# Minibinder variants against the thioesterase YigI

The target was the medium/long-chain acyl-CoA thioesterase YigI.

Target sequence: MPDHIHPDTIARMTAAFARQGIMQTLGVTIAEVTAGRVTLTLPFRTDLTQHHGFLHAGVVTTVMDSAAGFAAFTLMDDAAEVLTAEFKASFLNPARGDHFRMVGEVVKSGRTLSFAEARAYAVTGDGEVLIATLTATMMAVRNPALRQGA

Starting minibinder: SDKRARRLIKAARYLVENPKSAGFSEKVVGSLIETLESALSKTKNKEIKKALKELIVQFKDMKEAVRAAQ

Backbone model:
Amino acid sequence: MPDHIHPDTIARMTAAFARQGIMQTLGVTIAEVTAGRVTLTLPFRTDLTQHHGFLHAGVVTTVMDSAAGFAAFTLMDDAAEVLTAEFKASFLNPARGDHFRMVGEVVKSGRTLSFAEARAYAVTGDGEVLIATLTATMMAVRNPALRQGA
Amino acid sequence: SDKRARRLIKAARYLVENPKSAGFSEKVVGSLIETLESALSKTKNKEIKKALKELIVQFKDMKEAVRAAQ
């Protein structure tokens, strides 16, 4: 694994993140970026809950997928865009907290396929509780017509 | 190279022009500023230098706004 992220990679990733409308809708913030690891956060909001008042599992899954995909993106070359090929999410505890952290990490990177994981935490004043995990396969796509809004 | 600098400018302008996009931590905004400053130190193109200087000011304002909101 590289020890350092290329400076331009942060700019590329943040621009790609900003173009994802669903991140804006959910109010997601990029908290931290290092090589192969991305942390996303969002506050608890009642308009994102399921019928028992917990953060909806679909929201948790969406943000974990994004964290894993962007983690893989940090290790890809400048020509690549990231797509999710598959994922599996497991929900371990109710999504009850003041805000949530999703940490995506690359397990193994390759030229075309990257294998990534994500963990989601509910955060309170007393600490964090692991609420979900995700495993995912990410694909690097190198189509010049699709890069940067083509 | 100037080609890389132009791509960076395009990405950074998008972020400034779409302030309602998903947010960034003060640390992430700081990293973006460092990237812009590095590109500024490497280019001799006057047009690129002017654009980078303007963006650096705008991102420093963004960093202050993010810090104040915490």

All structures here were modeled, so every effect on binding is a prediction rather than a measurement.

## The binder loop and its flanking helices

Round 1 tested G23->R in the binder loop, where glycine made a backbone-to-backbone hydrogen bond with target I30. The predicted verdict was a greatly improved binder, and this variant became the parent. R23 kept that bond, lay along target G27, V28 and T29, and hydrogen-bonded to the backbones of the first two. Binder F24 also gained contact with target F17. Arginine's long reach and hydrogen-bond donors probably suited the exposed carbonyls there.

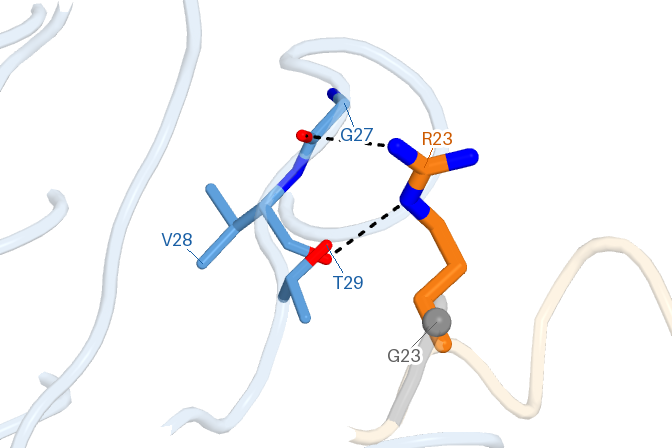
G23->R beside target G27, V28 and T29, with the old side chain in gray, the new one in orange and target residues in blue. Each close-up shows one of several predicted models, with close polar atoms joined by dashes; the discussion ignores those that don't recur across predictions.

Round 2 made T35->E in binder helix 2, where threonine touched target P7 and hydrogen-bonded to its backbone. Binding was expected to decrease, so the parent stayed. E35 contacted target P7 through A11, but binder S21 and R23 lost hydrogen bonds. The cost of partly burying a charge may have outweighed the added contacts.

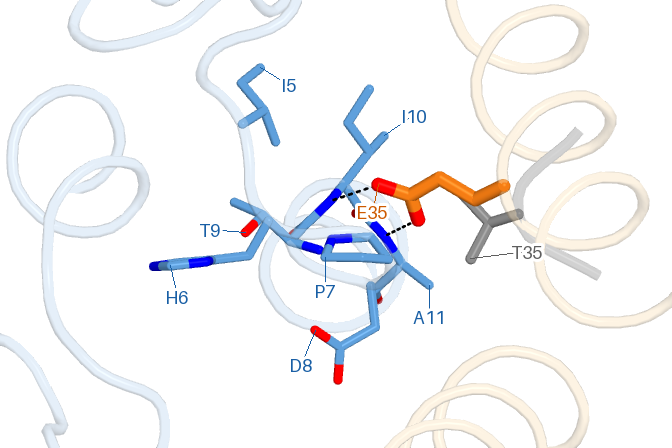
T35->E beside the target stretch from I5 to A11.

Round 3 combined S21->A/S25->A in the loop. Binder S21 had hydrogen-bonded to target Q24 and the A18 backbone, and binder S25 to the backbones of target I30 and A31. The pair was predicted to be strongly unfavorable for binding and was dropped. The alanines kept the packing and the backbone pairing but lost the hydroxyl bonds, while binder R23 lost its bond to target V28. This round alone could not divide the blame.

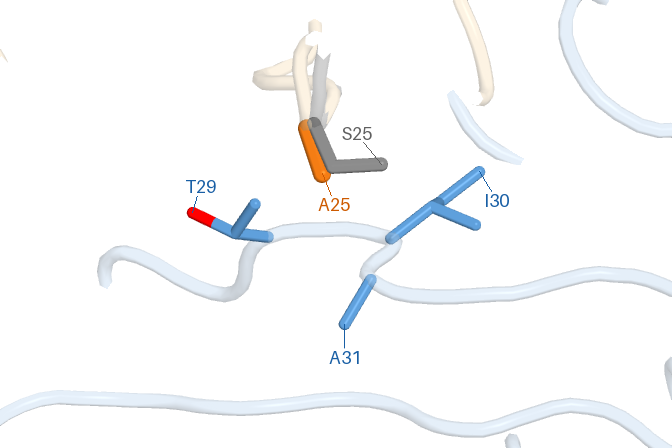
S25->A beside target T29, I30 and A31.

Round 4 introduced A11->N/S31->L, one mutation in each flanking helix. Binder A11 had only grazed target A11 and A15, as binder S31 had target I10. With both mutations, the modeled association seemed to improve, and they joined R23 in the parent. N11 now rested against target A11 and A15, and L31 against target I10. The larger side chains probably filled gaps along the target helix, though neither mutation was tested alone.

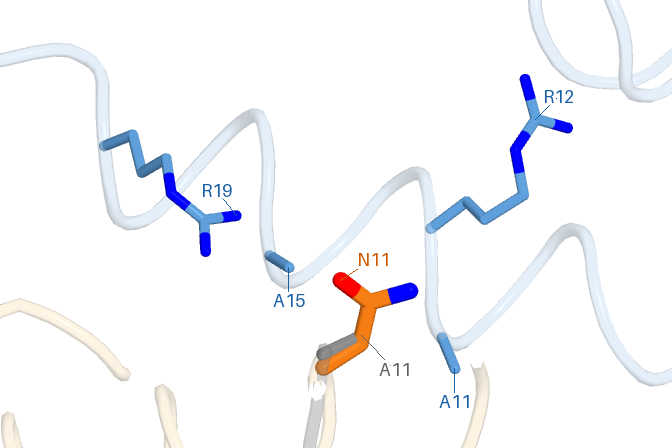
A11->N on the binder, facing target A11, R12, A15 and R19.

## Around target Q24

Round 5 tried S21->N, replacing the serine that lay against target A18 and hydrogen-bonded to target Q24. The mutation was computed to be binding-neutral and was not kept. N21 stayed against target A18 and bonded to its backbone instead of to Q24, apparently an even exchange.

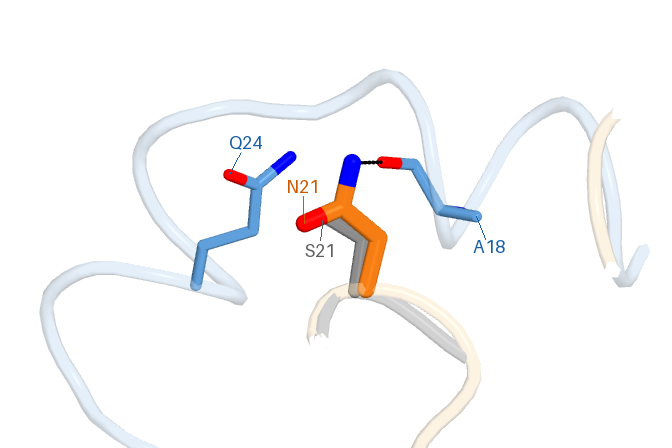
S21->N beside target A18 and Q24.

Round 6 made K20->Q at a loop lysine that only brushed target Q24. The variant was predicted to be about as good a binder as the parent, which stayed. Q20 had no lasting contact with the target, suggesting that the lysine's light touch had contributed little.

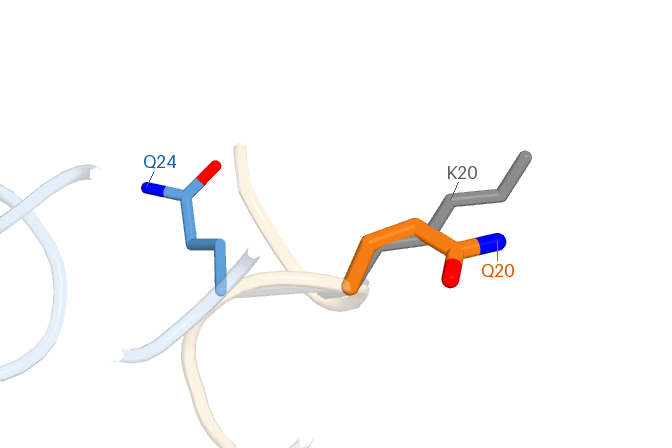
K20->Q near target Q24.

## The acidic patch and the strand-facing loop

Round 7 paired R7->H/V28->W. Binder R7, in helix 1, had formed salt bridges with target D8 and D78, while binder V28, in helix 2, sat against target I30 and E32. The computed verdict was a severely impaired binder, which was set aside. It could not be placed reliably on the target, so no contacts explained the result. Crowding by tryptophan in a valine-sized space was one possibility.

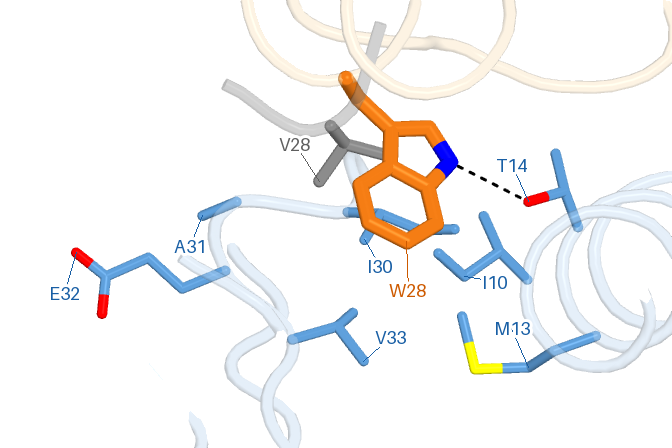
V28->W on the binder, among target I10, M13, T14 and I30 to V33.

Round 8 tested R23->E, reversing the charge that lay along target G27, V28 and T29. Binding was expected to fall far below that of the parent, which was retained. E23 kept the backbone pairing with target I30 and hydrogen-bonded to T29, but lost G27 and V28. Binder F24 also left target F17. A carboxylate cannot donate hydrogen bonds to backbone carbonyls, which likely explained part of the loss.

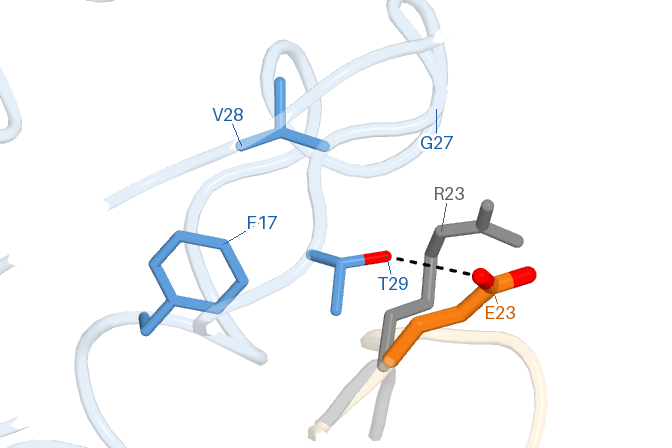
R23->E beside target F17, G27, V28 and T29.

Round 9 made K20->H at the lysine that skimmed target Q24. This was predicted to be unfavorable for binding and was not carried forward. H20 made a backbone hydrogen bond with target Q24, but binder S21 lost its bond to that residue and binder R23 lost target G27. Since glutamine had been tolerated, the cause was probably a loop shift induced by histidine rather than the missing charge.

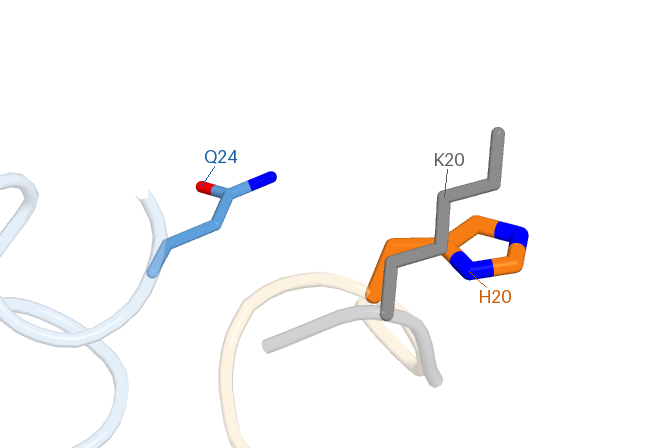
K20->H near target Q24.

Round 10 tried R7->G, removing a side chain that bridged to target D8 and D78, touched A150 and sat near the like-charged R12. The modeled association seemed to hold, and the parent was unchanged. G7 made no stable contact, and binder R4 also lost its salt bridge to target D78. These charge pairs may have been worth little once desolvation and repulsion were counted. This pointed toward the tryptophan in round 7, without clearing the histidine.

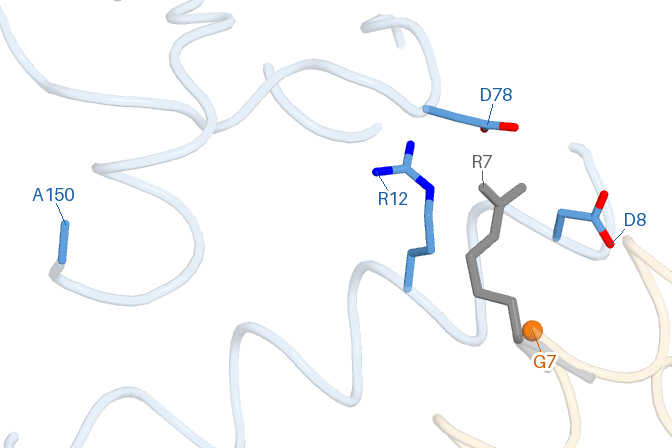
R7->G facing target D8, R12, D78 and A150.

Round 11 made A22->L at a loop alanine in marginal contact with target A18. The mutation was predicted to hinder binding severely and was dropped. L22 found no steady partner on the target, and the contacts did not explain so large a loss. The loop's shape may have required a small residue here.

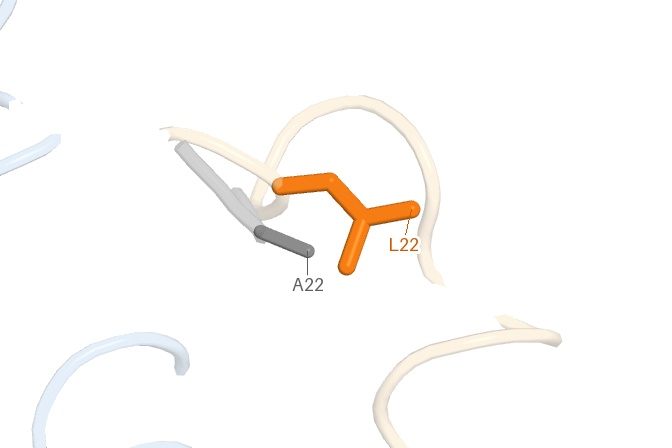
A22->L, with no target residue near enough to be drawn.

Round 12 combined R7->I/R23->K, replacing the arginine that paired with target D8 and D78 and the one that bonded to target G27 and V28. The variant was predicted to be a worse binder than the parent and was not kept. I7 made no lasting contact. K23 held target T29 and I30 but lost G27 and V28, and binder F24 lost target F17. Because position 7 had tolerated glycine, the likelier cause was lysine's inability to reproduce arginine's spread of hydrogen bonds.

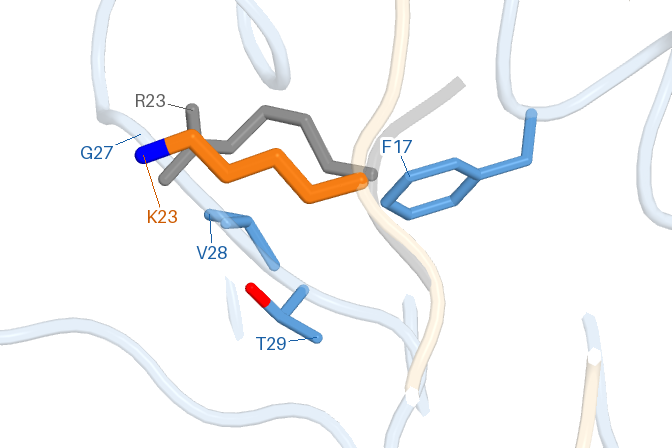
R23->K beside target F17, G27, V28 and T29.

## Along the target helix

Round 13 tested S21->A alone, at the serine touching target A18 and bonded to Q24. The predicted verdict was an equivalent binder, and the parent stayed. A21 kept the packing and lost the hydrogen bond, which therefore looked dispensable. By inference, the loss in round 3 came from S25->A or from removing both hydroxyls together, although the parent had changed since then.

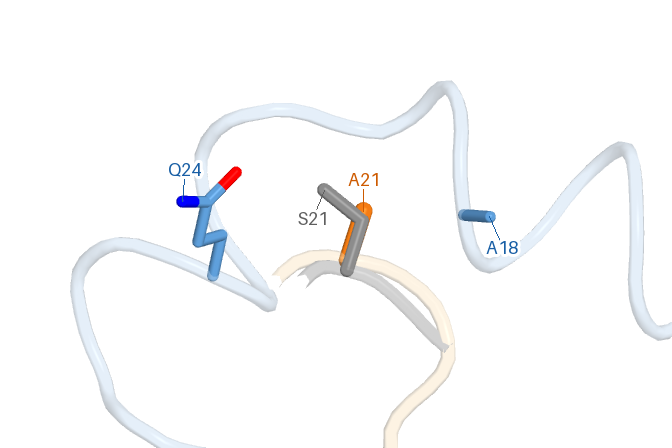
S21->A beside target A18 and Q24.

Round 14 made N11->H in helix 1, where asparagine rested on target A11 and A15. Binding was expected to stay level with the parent, so N11 remained. H11 kept both contacts and also reached target R12 and G149. Those additions may have been too peripheral to matter.

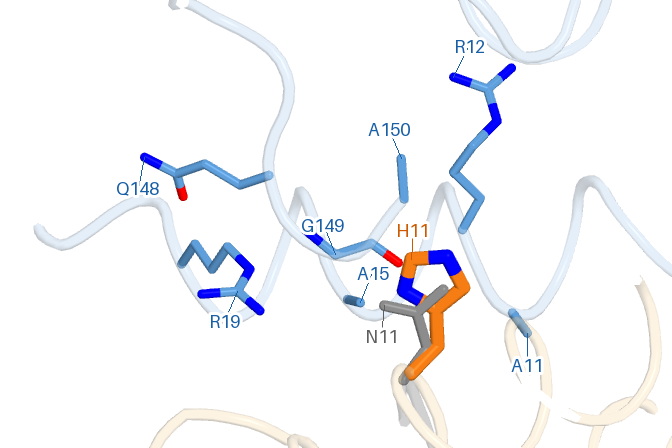
N11->H facing target A11, R12, A15, R19 and Q148 to A150.

## Between target F17 and the strand edge

Round 15 paired R23->G/F24->L. Binder R23 had covered target G27 to T29, and binder F24 had nestled among target T14, F17 and I30. The pair was computed to be highly unfavorable for binding and was dropped. G23 retained only the backbone bond to target I30, and L24 touched only target T14. Given round 1, losing arginine could have been enough, so the leucine's share was unclear.

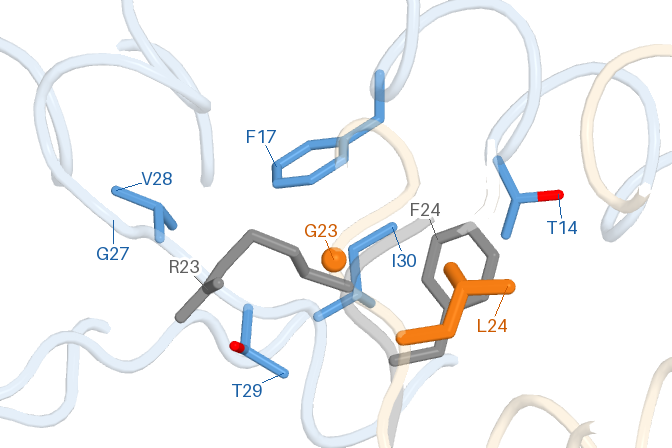
R23->G/F24->L beside target T14, F17 and G27 to I30.

Round 16 tried P19->A/R23->G, changing a loop proline with no stable target contact along with the arginine bonded to target G27 and V28. The modeled association seemed to deteriorate sharply, and the parent stayed. A19 likewise made no steady contact, and G23 kept only its backbone pairing. Binder S21 came away from target A18, and binder V28 from target E32. The missing arginine was the likeliest cause, perhaps compounded by a more flexible loop.

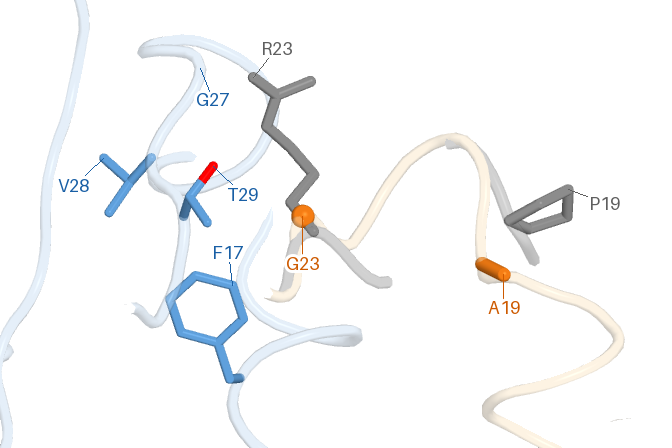
P19->A/R23->G with target F17, G27, V28 and T29.

Round 17 combined R23->M/F24->L, at the residues covering target G27 to T29 and target T14, F17 and I30, respectively. The mutations were predicted to hinder binding greatly and were not kept. M23 touched target G27 and T29 and kept the backbone pairing, but made no side-chain hydrogen bonds. L24 reached target T14 and I30 but not F17, and binder L31 lost target I10. Lost hydrogen bonds and lost aromatic packing could both have contributed.

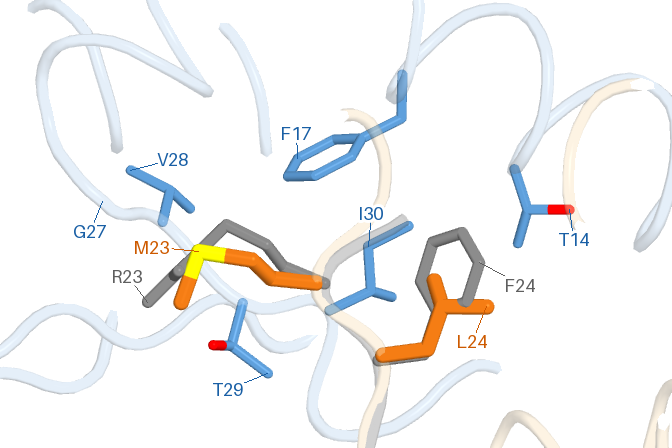
R23->M/F24->L beside target T14, F17 and G27 to I30.

## The whole interface

The best design was the round 4 variant, carrying A11->N/G23->R/S31->L. It was predicted to bind far better than the start, with a confidently modeled interface.

Final sequence: SDKRARRLIKNARYLVENPKSARFSEKVVGLLIETLESALSKTKNKEIKKALKELIVQFKDMKEAVRAAQ

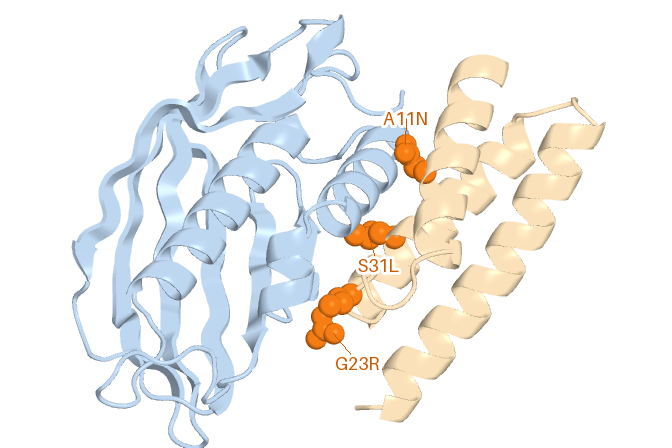
The final complex, with the target in pale blue, the binder in pale orange and the side chains that differ from the start as orange spheres.

The predictions favored a binder loop that paired with the backbone of target I30 through positions 23 and 25. Arginine at 23 had the clearest support, probably because it also donated hydrogen bonds to the backbones of target G27 and V28. Beside it, the preferred loop had a small A22, an aromatic F24 against target T14, F17 and I30, and an S25 hydroxyl toward target A31. On the binder helices, the predictions favored asparagine or histidine at 11 together with L31 against target I10, and a compact V28. The evidence for binder positions 24, 25, 28 and 31 came only from paired mutations.

Binder R7's salt bridges and S21's hydrogen bond each appeared dispensable, and position 20 accepted glutamine. The predictions argued against replacing R23, against leucine at 22, histidine at 20 or glutamate at 35, against removing both loop serines and, less certainly, against tryptophan at 28.